Biochemist: The target is a DinB-like domain-containing protein from Bacteria candidate phyla.

Target sequence: MTPPLPALELGARLDRILANAERLVASLPSRALDYKPPERDRTVRDLAFHLFRVGLAYVDGMDMGALPEAWLREPAPPDLVDGPAIARYGALVRGRVSGWFEGAAPREYARVIGGYYGPRSGQALLEWTTWHAAHHLRQLHAMTVDLGLTPPAPLPASDFEGLPMPATLW

Starting minibinder: MFSEHDRRIVAALGFPNERTFERFVARLREADGDPGHPAFARMSDEQLEELWRASRAYRRERRRALRRAA

Structural biologist: Every structure and binding effect here is computed, not measured.

Biochemist: The first round makes the binder replacement F15L. What happens?

Structural biologist: Phe15, in a loop, rests against target Arg96. The replacement ranks far worse than the start, which remains the baseline. No reliable binding mode emerges, perhaps because arginine's flat end needs an aromatic face that leucine lacks.

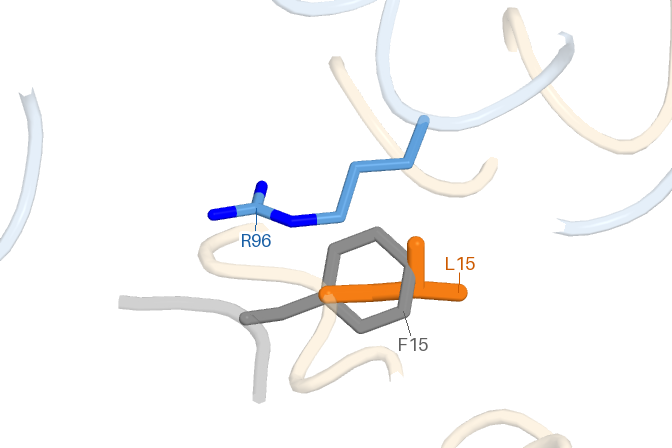
F15L beside target Arg96, with the old side chain gray, the new one orange and target residues blue. Each close-up shows one of several predicted models, with close polar atoms joined by dashes; only those that persist from model to model count as bonds in the text.

Biochemist: What about F2Y, F15D and F24M?

Structural biologist: Phe2 has no lasting partner, Phe15 meets target Arg96, and Phe24 in helix 2 covers target Leu92, Gly95 and Arg96. The set is predicted to be strongly deleterious. The binder cannot be placed confidently, plausibly because both rings around Arg96 are gone.

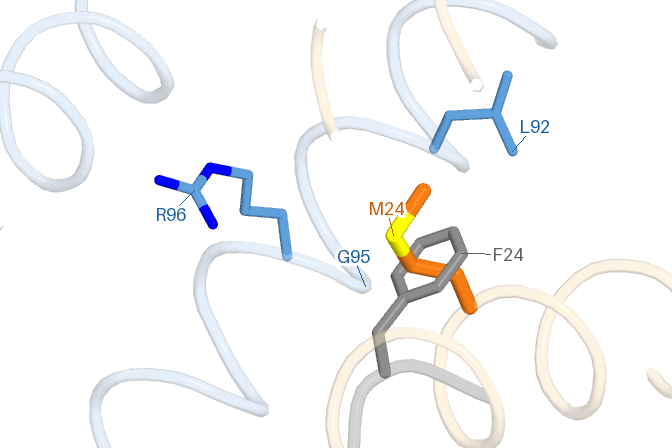
F24M with target Leu92, Gly95 and Arg96.

Biochemist: And H5F with R23N?

Structural biologist: His5 in helix 1 hydrogen-bonds to target Asp79, while binder Arg23 lies along target Gly99, Glu102 and Gly103. This pair ranks better and becomes the baseline. Phe5 spreads over target Asp79, Leu80, Ala85 and Arg88, and Asn23 hydrogen-bonds to Gly99's backbone. Either the broader packing or the new bond could be responsible.

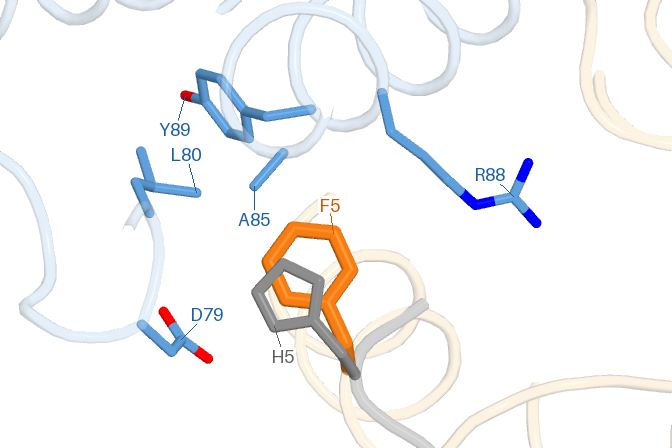
H5F with target Asp79, Leu80, Ala85, Arg88 and Tyr89.

Biochemist: How do F5H, L28F and R42P fare?

Structural biologist: Phe5 occupies that patch, Leu28 touches target Leu92, and loop residue Arg42 has no regular contact. They are predicted to destabilize the complex. Phe28 adds target Gly95, but His5 gives up target Ala85 and Arg88, and binder Asn23 leaves Gly99. Those losses may outweigh the gain.

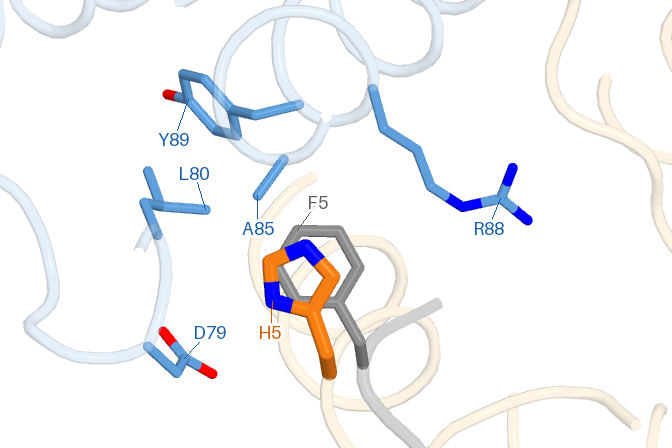
F5H with target Asp79, Leu80, Ala85, Arg88 and Tyr89.

Biochemist: Next, R8K, L13Q and P38W?

Structural biologist: Arg8 forms a salt bridge with target Asp79, Leu13 nestles among target Leu56, Leu92, Val93 and Arg96, and Pro38 meets target Arg88. The variant ranks far worse, with no dependable pose. Polar glutamine probably suits that greasy patch poorly, though the other replacements may contribute.

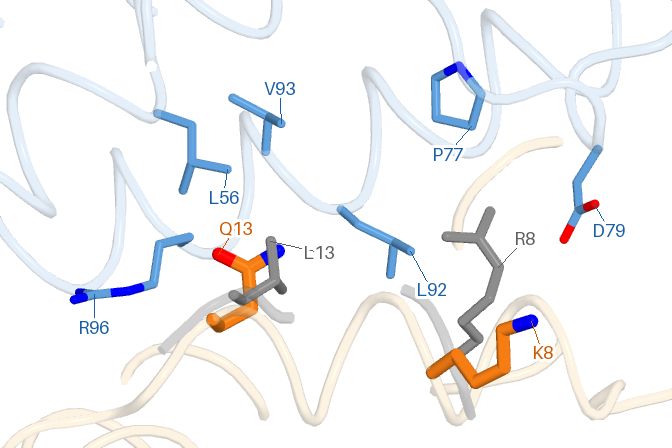
L13Q and R8K with target Leu56, Asp79, Leu92, Val93 and Arg96.

Biochemist: Suppose R8K comes with N23P and P38V instead?

Structural biologist: The old residues engage target Asp79, Gly99 and Arg88, respectively. These replacements are predicted to destabilize the complex greatly, leaving its geometry uncertain. Proline lacks a backbone NH and may disrupt helix 2, but its effect isn't isolated.

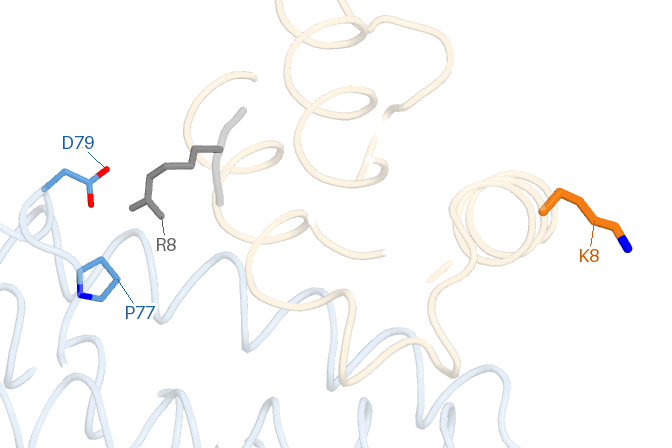
R8K, overlaid on the baseline pose, with target Pro77 and Asp79.

Biochemist: What do P16M, T20D and G36H do?

Structural biologist: Pro16 touches target Asp63, while Thr20 and Gly36 graze target Arg96 and Glu22. The round is predicted to be neutral, so the baseline stands. Asp20 pairs with Arg96 but nears the like-charged Asp63, and His36 reaches target Ala26. Met16 disengages and binder Arg62 loses its bridge to target Asp60, so gains and losses may cancel.

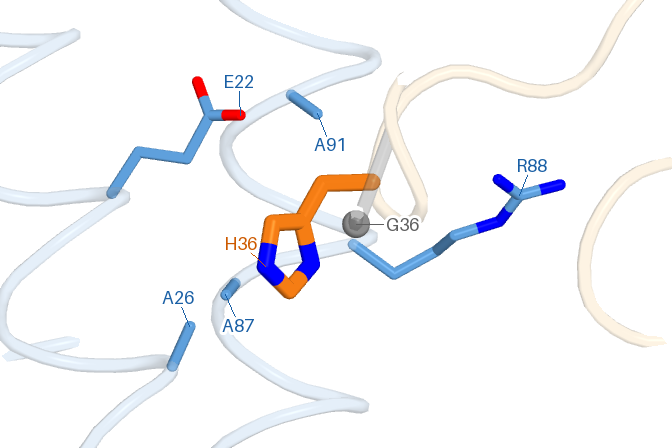
G36H with target Glu22, Ala26 and Arg88, the old binder overlaid on the new pose.

Biochemist: And R27L with R62E?

Structural biologist: Arg27 forms a salt bridge with target Glu102. Arg62, in helix 3, pairs with target Asp60 and Glu74 and lies against Met64 and Trp71. The prediction is strongly deleterious, with no trustworthy placement. Removing those bridges and pointing glutamate at acidic neighbors is a likely cause.

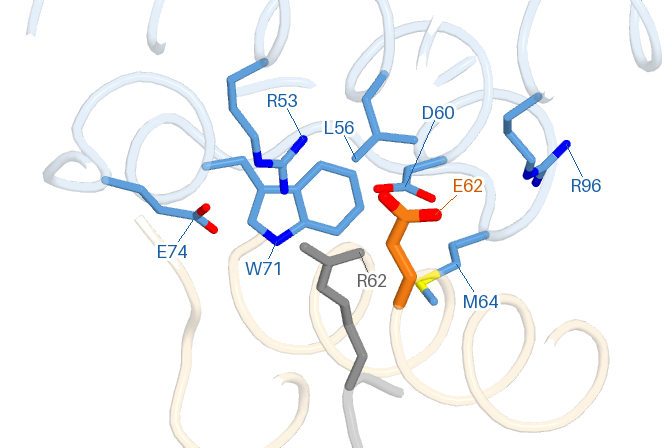
R62E, overlaid on the baseline pose, with target Arg53, Asp60, Met64, Trp71 and Glu74.

Biochemist: How about F5E and R59Y?

Structural biologist: Phe5 covers the patch around target Asp79 and Leu80, and Arg59 leans on target Met64. Together they rank far worse. No clear arrangement is predicted, but Glu5 would plausibly sacrifice packing and repel Asp79.

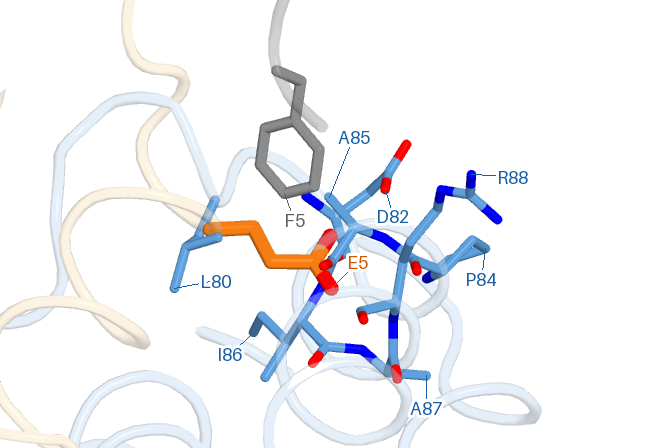
F5E, overlaid on the baseline pose, with target Leu80, Asp82, Ala85 and Arg88.

Biochemist: What follows from T20Q, A26R and Y58V?

Structural biologist: Thr20 only brushes target Arg96, and Ala26 and Tyr58 have no consistent partners. The trio is predicted to stabilize the complex and is carried forward. Gln20 hydrogen-bonds to Arg96 and the backbone of target Trp100, also packing against that residue. Arg26 takes over the bridge to target Glu102 from binder Arg27. Longer side chains may help helix 2 reach across.

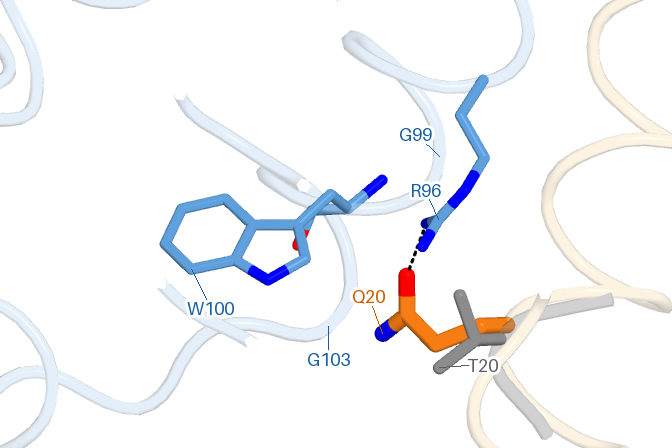
T20Q with target Arg96, Gly99, Trp100 and Gly103.

Biochemist: Then Q20K, F40M and L66T?

Structural biologist: Gln20 makes those bonds, Phe40 contacts target Leu92, and Leu66 sits on target Met64 and Pro68. This ranks worse. Lys20 trades its hydrogen bonds for a bridge to target Asp63, Met40 loses contact, and Thr66 scarcely reaches Met64. The new charge pair apparently cannot compensate.

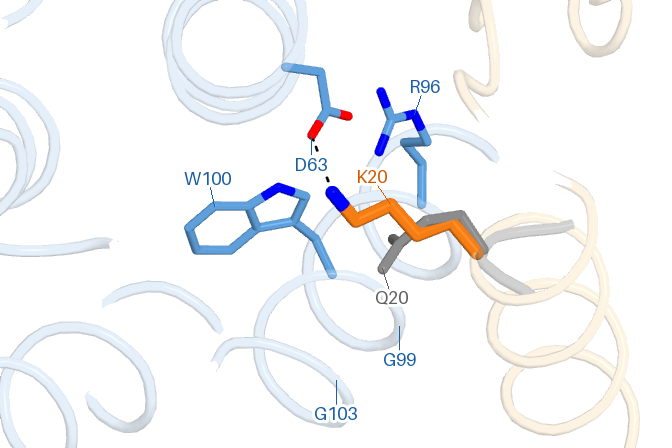
Q20K with target Asp63, Arg96 and Trp100.

Biochemist: What of N23E, F24V and R63I?

Structural biologist: Asn23 bonds to target Gly99, Phe24 spans target Leu92, Gly95 and Arg96, and Arg63 touches target Met64. They are predicted to destabilize the complex severely. Glu23 sits near the like-charged target Glu102, Val24 keeps only Gly95, and Ile63 hardly meets Met64. Repulsion and thinner packing probably combine.

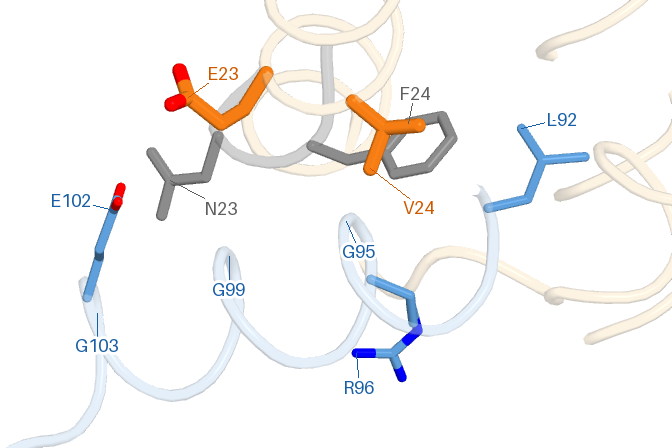
F24V and N23E with target Leu92, Gly95, Arg96, Gly99 and Glu102.

Biochemist: And L13G, R27H and P38A?

Structural biologist: Here Leu13 contacts target Leu56 and Arg96, Arg27 hydrogen-bonds to target Ser98, and Pro38 rests on target Arg88 and Leu92. The set is predicted to be deleterious. His27 bonds to target Glu102, but Gly13 merely skims the surface and Ala38 loses its hold, suggesting that nonpolar bulk is missed.

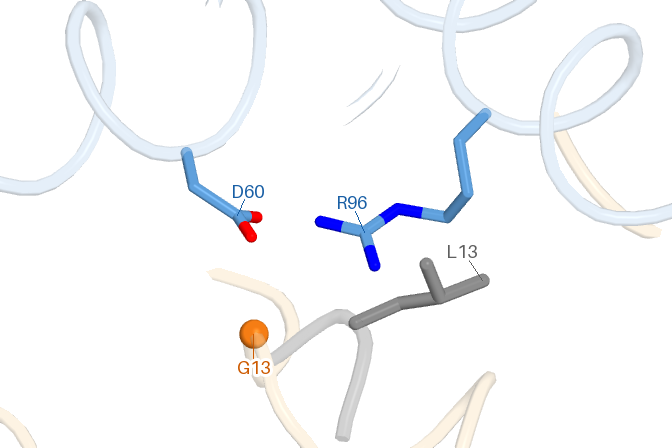
L13G with target Asp60 and Arg96, the old binder overlaid on the new pose.

Biochemist: What does R59F do alone?

Structural biologist: Arg59, in helix 3, currently forms a salt bridge with target Asp63. The replacement is predicted to be beneficial and joins the baseline. Phe59 lies against target Asp63 and Met64. Methionine pairs well with aromatic rings, which may be worth more than a surface salt bridge. The earlier tyrosine here came with F5E, which could have masked a benefit.

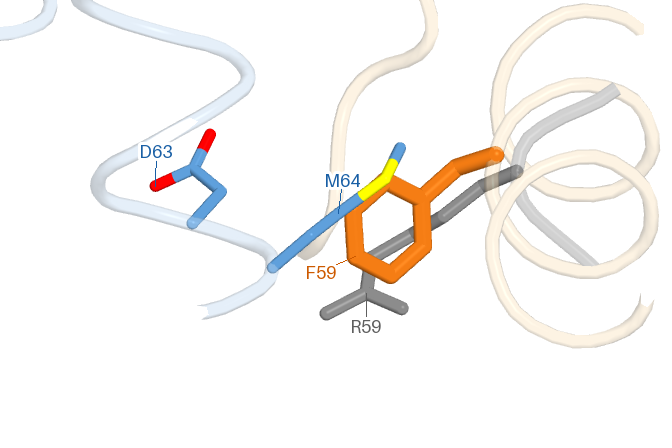
R59F with target Asp63 and Met64.

Biochemist: How do I9V, N23R and R42P compare?

Structural biologist: Ile9 touches target Tyr89 and Leu92, Asn23 bonds to target Gly99, and Arg42 has no settled partner. The variant ranks about the same and isn't kept. Val9 retains both neighbors, while binder Arg23 swaps the hydrogen bond for packing along target Gly99, Glu102 and Gly103, seemingly an even trade.

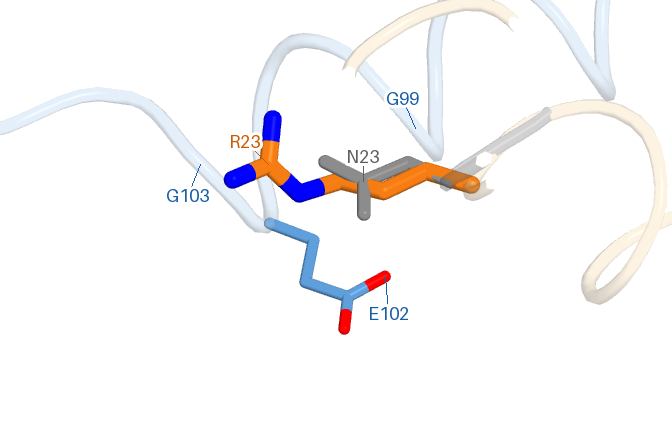
N23R with target Gly99, Glu102 and Gly103.

Biochemist: What about F2W, A39Q and R63L?

Structural biologist: Loop residues Phe2 and Ala39 lack steady partners, and Arg63 now just grazes target Met64. This ranks better, giving a new baseline. Leu63 settles against Met64, Gln39's backbone hydrogen-bonds to target Arg88, and Trp2 stays unengaged. Binder Gly14 also gains a backbone bond to target Arg96. Nonpolar cover for Met64 may help, though no replacement is isolated.

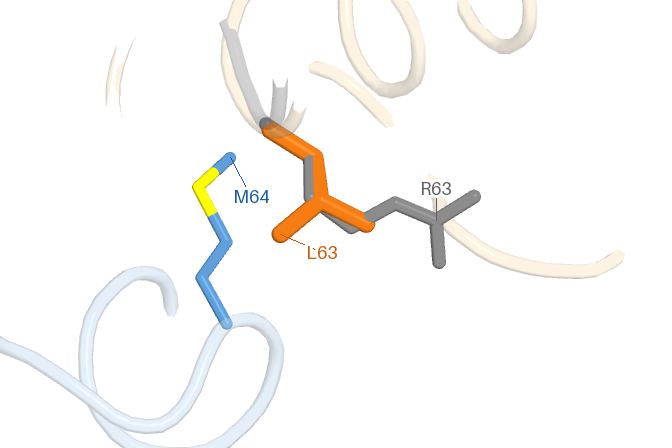
R63L with target Met64.

Biochemist: And I9V, A31I and M43L?

Structural biologist: Ile9 meets target Tyr89 and Leu92, Ala31 brushes target Arg94, and Met43 makes no persistent contact. The predicted effect is neutral, leaving the baseline unchanged. Val9 keeps its partners, and Ile31 packs against target Ala91 and Arg94, while binder Pro35 leaves target Arg23. The contacts don't clearly explain why the added packing brings nothing.

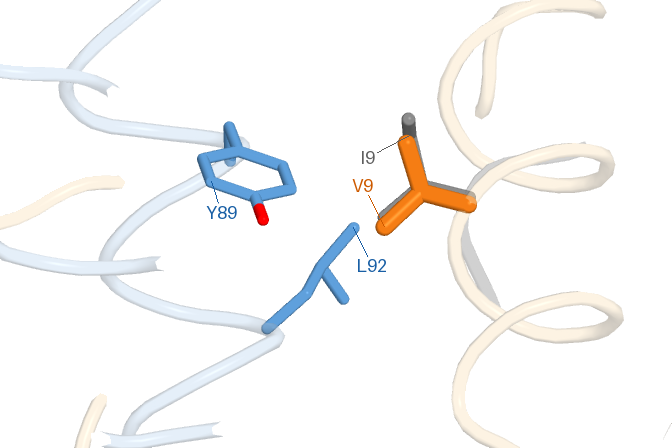
I9V with target Tyr89 and Leu92.

Biochemist: Which design is best overall?

Structural biologist: The one carrying F2W, H5F, T20Q, R23N, A26R, A39Q, Y58V, R59F and R63L. It ranks far better than the start, and its interface is confidently predicted.

Final sequence: MWSEFDRRIVAALGFPNERQFENFVRRLREADGDPGHPQFARMSDEQLEELWRASRAVFRERLRALRRAA

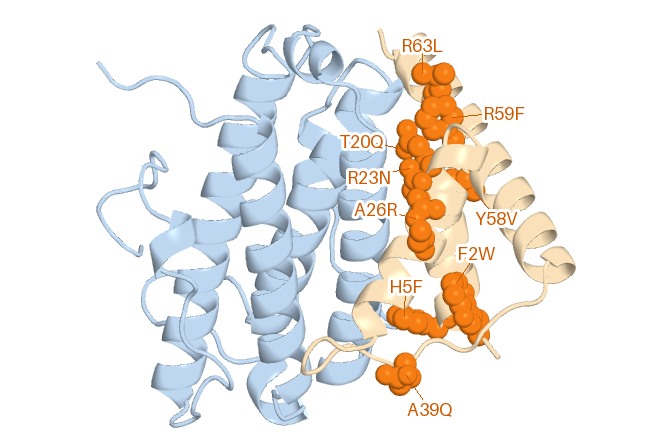
The final complex, with the target pale blue, the binder pale orange and side chains that differ from the start as orange spheres.

Biochemist: So what does this target want from a binder?

Structural biologist: The predictions favor large nonpolar side chains around target Leu92 and Arg96, supplied by binder Leu13, Phe15, Phe24 and Phe40, with isoleucine or valine at position 9. They also favor binder Phe5 beside target Leu80, and binder Phe59, Leu63 and Leu66 around target Met64.

Around these patches, binder Arg8, Arg26 and Arg62 pair with target Asp79, Glu102 and Asp60, and binder Asp6 with target Arg88. Binder Gln20 and Asn23 add hydrogen bonds, though arginine also seems tolerated at 23.

The predictions argue against shrinking the nonpolar anchors or making them polar, putting proline in helix 2, and placing acids at binder positions 5, 23 or 62, near the target's own. Only positions 15 and 59 are changed alone, and both favor phenylalanine; the rest is inferred from grouped replacements and modelled contacts.